Side-chain changes in a minibinder designed against a Chryseobacterium ATP-binding protein

The target, an ATP-binding protein from Chryseobacterium or possibly one domain of it, has the sequence: MIAETTITTEQRRNLFLCLKEALNNAYKHSRSDRLTLSFIQQEKEFMMKISDNGIGIDPGKPEGNGLRNMKRRMQEQNGHCEVTTEDGTHLFFRIEL

The starting design, a 64-residue minibinder, has the sequence: QKEPEEIIYNYENISLTRFKDGSFEIEINLKLDREMKRALKKAIKKKKTDEIVILILKKVLGLN

In silico complex, binder last:
């Protein structure tokens, strides 16, 4: 049993759209050769982490539309999107159930 | 920190773990060689390329 949740239809759709965007970034821009997906169900939270071992976000470029959209989608669902770029790109998504 | 209680499934690139606090984690590890990158591109756009991965994602996210 992976997720028996009160995740709303809108939350699920936005999580899926964020997952697709994160996967799109990983194969197109990270220059990585490994990708890790983690889905974690806790009592009052659902978390999703997408990690690659590429070069991360280009420090010489501004935040792209993809990351901005993912942050907006999570905020609209009372969740959070965080990114770290040490040793690859690590996207962390969290929503409250 | 969470402590694992039971490893429910661990085969090749997929693991499912139950933790002592009652939470669950699915971890999927993918090697992004040229063939996998092409498969992900197809799966993301319109075509089903790996039903097992997509099915797991749908179950986790509650999609049909």
């Amino acid at each position: 049993m992976i997720a028996e949740t009160t995740i709303t239809t809108e939350q699920r759709r936005n999580l899926f759209l964020c997952l697709k965007e994160a996967l799109n970034n990983a194969y197109k821009h990270s220059r990585s050769d490994r990708l890790t997906l983690s889905f974690i169900q806790q009592e009052k939270e659902f978390m999703m982490k997408i990690s690659d071992n590429g070069i991360g976000i280009d420090p010489g470029k501004p935040e792209g539309n993809g990351l901005r959209n993912m942050k907006r989608r999570m905020q609209e669902q009372n969740g959070h999107c965080e990114v770290t770029t040490e040793d690859g790109t690590h996207l962390f998504f969290r929503i409250e159930l | 920190q969470k402590e694992p209680e039971e490893i429910i499934y661990n085969y090749e690139n997929i693991s499912l773990t139950r933790f002592k606090d009652g939470s669950f984690e699915i971890e999927i590890n993918l090697k992004l060689d040229r063939e996998m990158k092409r498969a992900l591109k197809k799966a993301i756009k319109k075509k089903k390329t790996d039903e097992i991965v997509i099915l797991i994602l749908k179950k986790v996210l509650g999609l049909n």

The site combines a helical face of the target, including R12, F16, L19, L23 and Y27, with a neighbouring strand running from R34 to Q42. The binder's third strand pairs with that strand through backbone hydrogen bonds, while its two helices cover the adjoining surface. All structures and effects on binding described here are computed, not measured. Each candidate is compared with the parent sequence, the best design up to that point.

The first candidate carries L63Y, near the binder's C-terminus, where leucine rests against target R12 and F16. The change is predicted to be neutral and is not kept. Tyrosine gives up this packing and only grazes target R13, suggesting that the original contact contributes little.

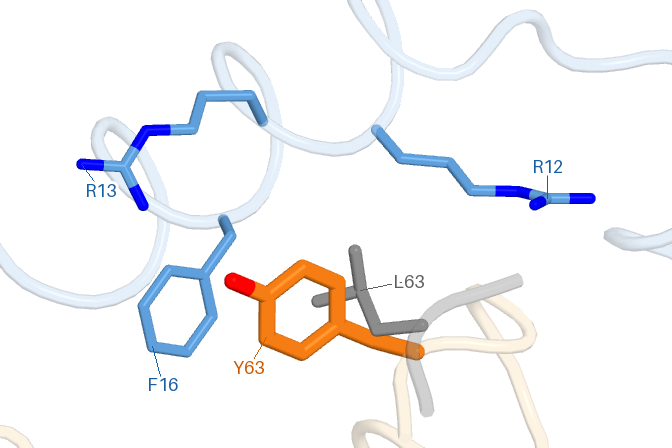
L63Y near target R12, R13 and F16, with the old side chain in gray, the new one in orange and target residues in blue. Each close-up shows one of several predicted models, with close polar atoms joined by dashes; a bond that most other predictions lack is treated as absent in the text.

L32S/G62D alters two binder loops. L32 packs against target D33, R34 and L35 and shares a backbone hydrogen bond with D33, while the G62 backbone bonds to target R12. Predicted binding is about the same, and the parent sequence stays. These contacts disappear and the pose shifts, with binder F24 pairing with target F39 instead of Q41. The alternative strand alignment may offset the losses.

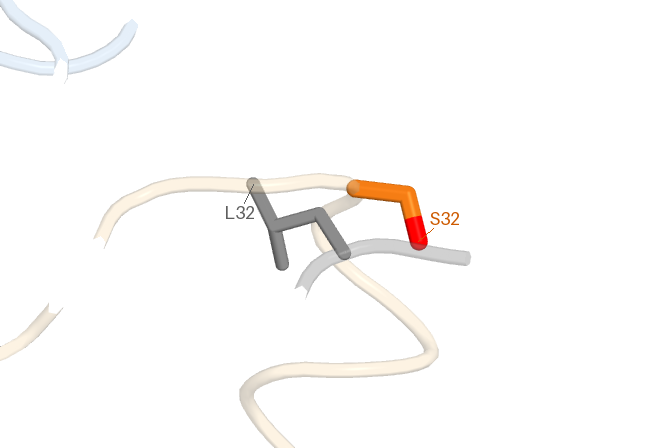
L32S, with the old binder laid onto the new pose and no target residue close enough to be drawn.

In S23T/V60Y, the serine on the binder's third strand touches target Q42, and the valine in its second helix touches target F39 and F46. The pair is predicted to be neutral and is set aside. Threonine adds a hydrogen bond to Q42, but tyrosine finds no steady contact, so a gain and a loss may cancel.

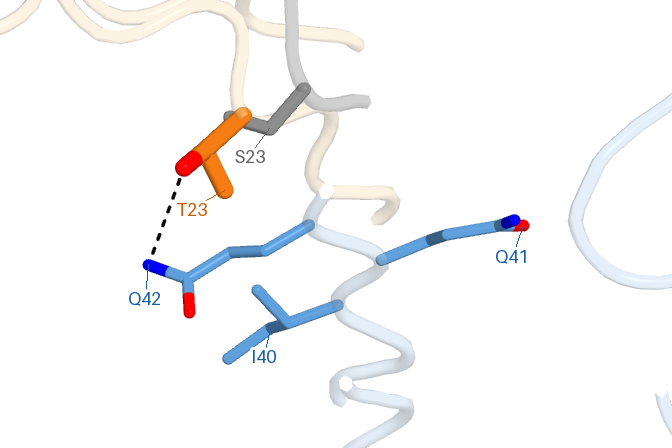
S23T beside target I40, Q41 and Q42.

L32M/K41R changes the loop leucine lying against target D33, R34 and L35, along with a first-helix lysine that leans on target Y27. The modelled interaction is essentially unchanged, and neither change is adopted here. Methionine and arginine reproduce the contacts of their predecessors, as is plausible for such conservative replacements.

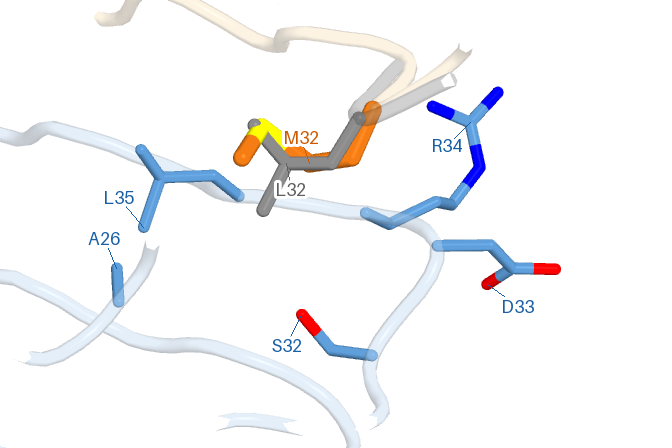
L32M among target A26 and S32 through L35.

K37R/T49L involves both binder helices: K37 packs against target Y27, and T49 has no steady target contact. This candidate is a better predicted binder and becomes the parent sequence. Arginine retains the packing and hydrogen-bonds to the backbone of target Y27 and S32, while leucine reaches target F16 and K20. A guanidinium group suits exposed backbone carbonyls, and leucine can cover nonpolar surface that threonine leaves open, so either or both may be responsible.

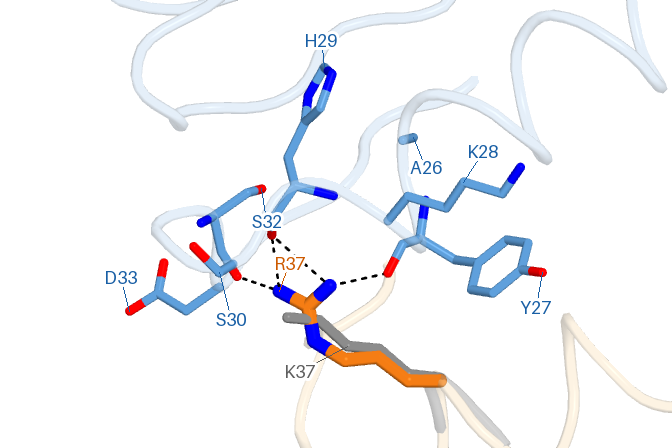
K37R beside target Y27, H29, S32 and neighbouring residues.

L32M/I44L pairs the loop change, again at target D33, R34 and L35, with one at a first-helix isoleucine touching target K20, L23, N24 and Y27. Predicted binding is stronger, and both are carried forward. Methionine preserves the loop contacts; leucine packs against K20, L23 and N24 and adds a backbone hydrogen bond to K20. The earlier neutral pair containing L32M hints that leucine's shape and helix preference matter more, although neither change is isolated.

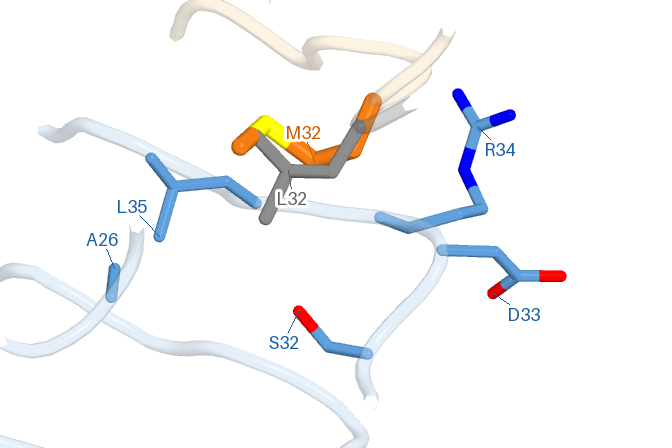
L32M with target A26, S32, D33, R34 and L35.

V53F/I54D alters adjacent positions in the binder's second helix. Valine touches target F39, whereas isoleucine makes no lasting contact with the target. The modelled interaction gets much stronger, making this the new parent sequence. In a shifted pose, phenylalanine lies against target L15, F16, L19 and F39, and aspartate forms a salt bridge with target R12. Binder M32, L40 and L44 also gain contact with target Y27. The ring probably fills a hydrophobic groove between helix and strand while the acid complements the charge at its rim, but their shares cannot be separated.

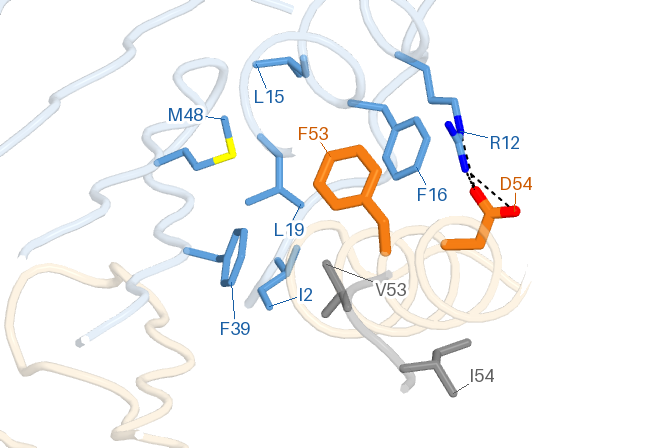
V53F/I54D with target R12, L15, F16, L19 and F39.

L40M/I56V changes one residue in each binder helix, a leucine against target L23 and Y27 and an isoleucine against target F39. It is predicted to be neutral and is not retained. Methionine extends to target L35 and valine still reaches F39, so both sites appear to accept modest differences in hydrophobic size.

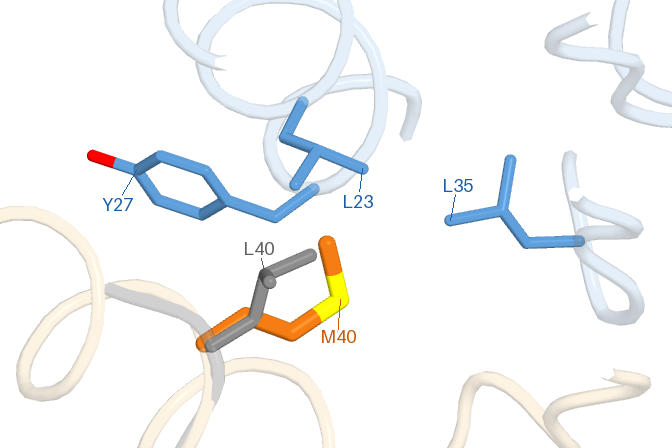
L40M near target L23, Y27 and L35.

S23T/L44R replaces the strand serine next to target Q42 and the helix leucine seated on target K20, L23, N24 and Y27. Predicted binding is much weaker, and the candidate is discarded. Of these partners arginine keeps only Y27, threonine leaves Q42, and the pose shifts so that binder F24 and I26 pair with target F39 and L37. A positive charge beside L23 and K20 is the likelier cause, since S23T was tolerated in an earlier pair.

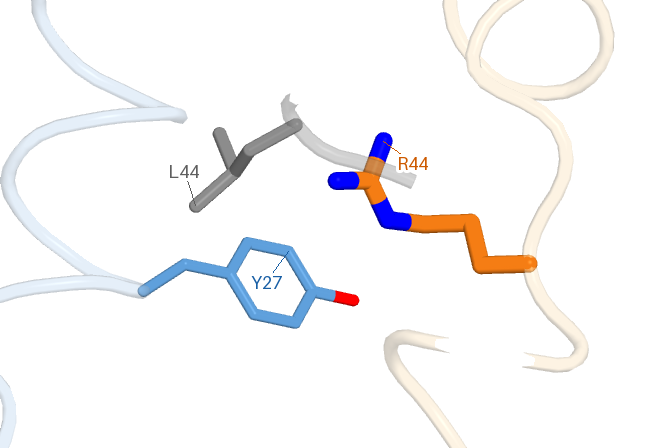
L44R and target Y27, with the old binder laid onto the new pose.

L61F/L63N returns to the binder's C-terminal end, where L61 now packs against target I7, Q41 and L97 and L63 only brushes target T5. Predicted binding hardly moves, so the parent sequence is retained. Phenylalanine additionally reaches target T5 and F46, asparagine makes no steady contact, and binder V60 loses target I40. Extra bulk at this edge seems to bring no net benefit.

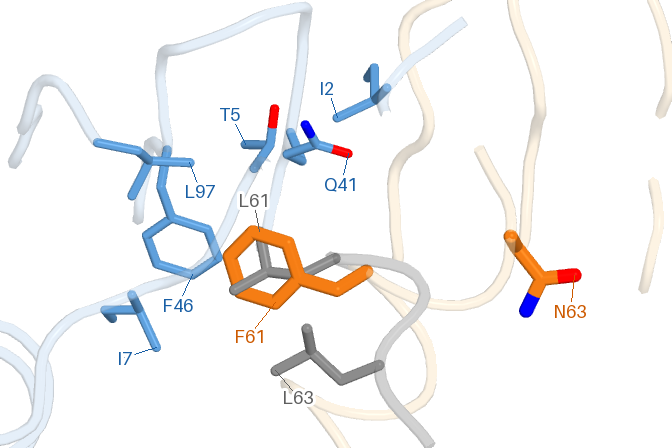
L61F/L63N with target T5, I7, Q41, F46 and L97.

In M32Q/L44M, the loop methionine contacts target Y27, D33, R34 and L35, and the helix leucine contacts target K20, L23, N24 and Y27. The candidate is a far poorer predicted binder and is dropped. Glutamine loses the loop's contacts, including the backbone bond to D33, while the new methionine holds only L23 and N24. Binder F24 again slips from target Q41 to F39. Loosened packing around Y27 may be responsible, but similar slippage was tolerated with L32S/G62D, so neither the slip nor a polar residue at 32 is a sufficient explanation.

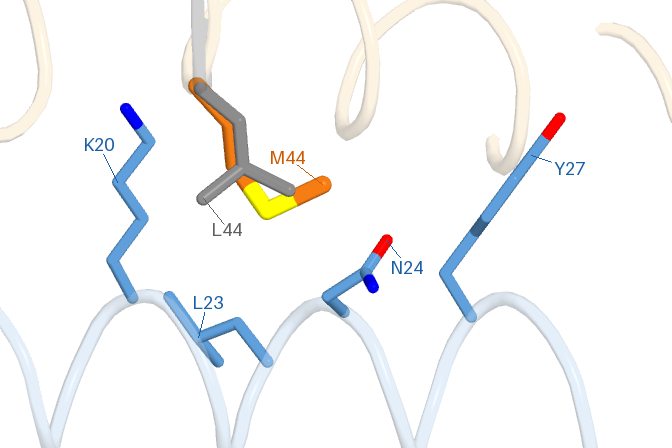
L44M beside target K20, L23, N24 and Y27.

F24V is a single change in the binder's third strand, at a residue whose backbone hydrogen-bonds to target Q41. It is predicted to be beneficial and joins the parent sequence. Valine makes the same backbone bond, so the contacts do not explain the gain. Its β-branched side chain favors strand geometry and may steady the pairing.

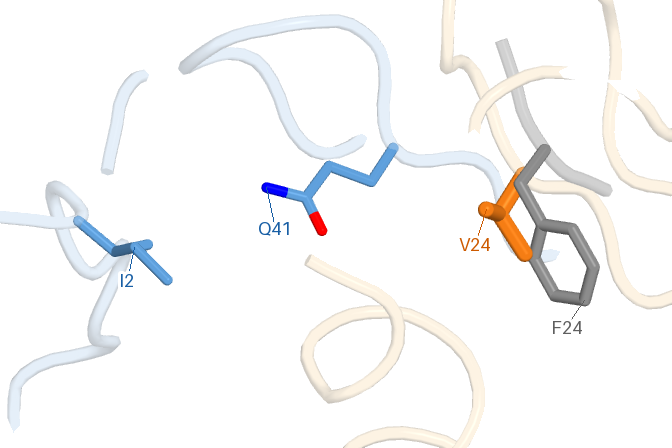
F24V near target I2 and Q41.

M32Y, also made alone, replaces the loop methionine that contacts target Y27, D33, R34 and L35. The modelled interaction gets much weaker, and methionine stays. Tyrosine keeps the local contacts and even hydrogen-bonds to the backbone of target A26 and Y27. At the strand's other end, however, binder V24 loses its bond to target Q41, and binder D21 and S23 lose target Q42. Accommodating the rigid ring may pull that end away.

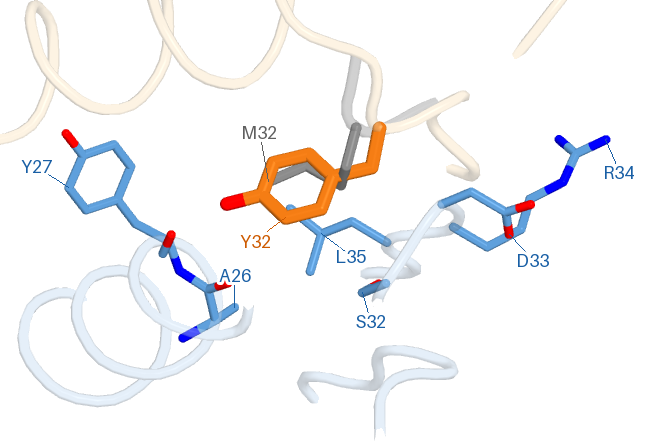
M32Y among target A26, Y27 and S32 through L35.

N29I removes a binder strand asparagine that hydrogen-bonds to target T36. The change is predicted to be neutral and is not kept. Isoleucine packs against target R34 instead, and binder D21 loses its bond to target Q42. The bond to T36 thus appears replaceable by nonpolar contact.

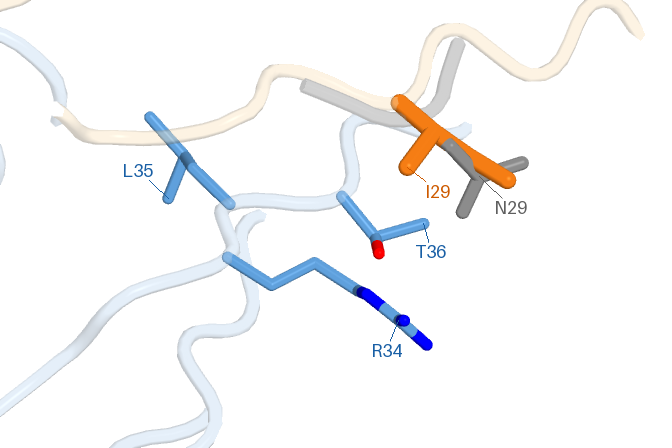
N29I beside target R34, L35 and T36.

K41R, this time alone, changes the first-helix lysine resting on target Y27. Predicted binding is unchanged, and lysine remains. Arginine also packs on the ring, although binder M32 and L44 lose touch with it. Either long basic side chain seems adequate here.

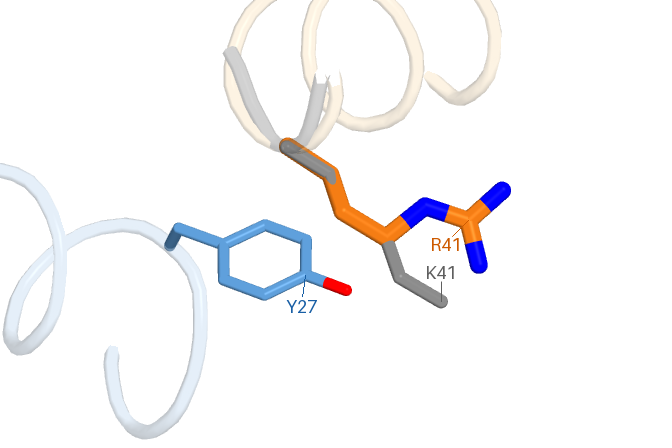
K41R next to target Y27.

I26F/R34K changes a binder strand isoleucine, backbone-bonded to target F39, and a first-helix arginine with no steady target contact. The modelled interaction stays much the same, and the pair is not adopted. Phenylalanine preserves the bond and adds packing against F39, while lysine likewise stays clear of the target. Position 26 apparently tolerates a larger hydrophobic residue without evident gain.

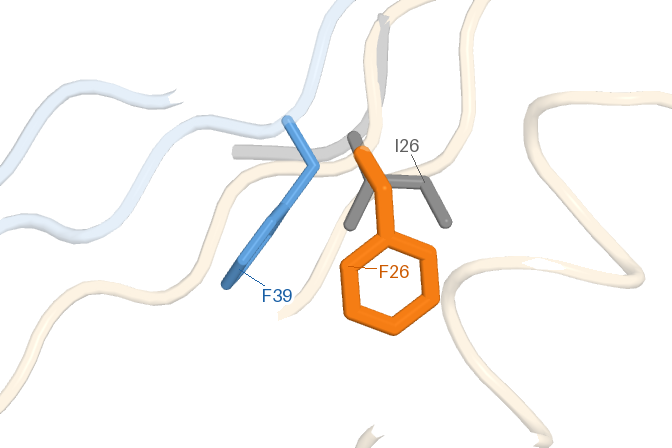
I26F next to target F39.

I26R/K31R changes the same isoleucine, paired with target F39, and a binder strand lysine that only skims target D33. The combination is predicted to be deleterious and is rejected. The backbone bond and the glancing contact both persist, leaving no clear explanation in the contacts. Since isoleucine and phenylalanine both serve at 26, a charge near F39 may be unfavorable, though K31R cannot be excluded.

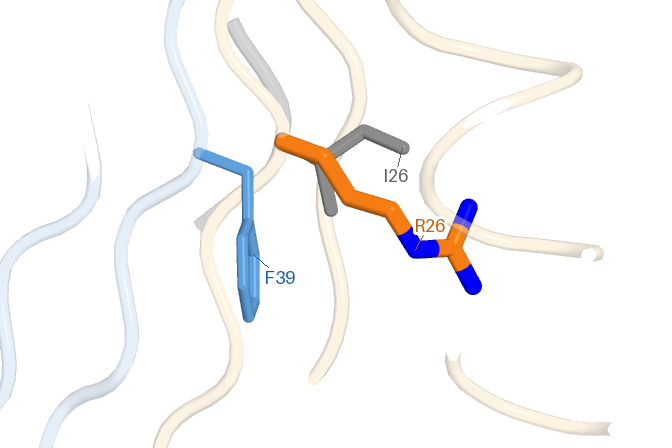
I26R next to target F39.

The best design overall combines F24V/L32M/K37R/I44L/T49L/V53F/I54D. It is a far better predicted binder than the starting design, and its interface is modelled with confidence. Its sequence is: QKEPEEIIYNYENISLTRFKDGSVEIEINLKMDREMRRALKKALKKKKLDEIFDLILKKVLGLN

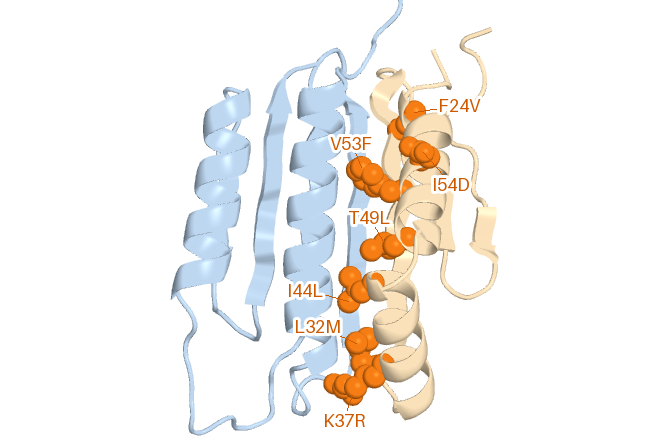
The final complex, with the target in pale blue, the binder in pale orange and side chains that differ from the start as orange spheres.

For this target, the predictions favor a continuous strand pairing backed by hydrophobic helix packing. Binder positions 24, 26, 28, 30 and 32 make backbone bonds to target Q41, F39, L37, L35 and D33, respectively, with valine preferred over phenylalanine at 24 and a hydrophobic residue at 26. In the second helix, they favor an aromatic residue at 53 against target L15, F16, L19 and F39, together with an acid at 54 facing target R12, which binder D50 also engages. Nonpolar residues at 49, 56, 57, 60 and 61 extend this surface. Around target L23 and Y27, the favored set is methionine at 32, leucine at 44, an aliphatic residue at 40, a long basic residue at 41, and arginine at 37 to bond with the target backbone.

The predictions argue against tyrosine at 32 and, less directly because they occur only in pairs, against glutamine at 32, arginine or methionine at 44, and arginine at 26. Changes at binder 29, 61 and 63 offer little predicted gain. Added local contacts are worth pursuing only when the rest of the interface stays in place.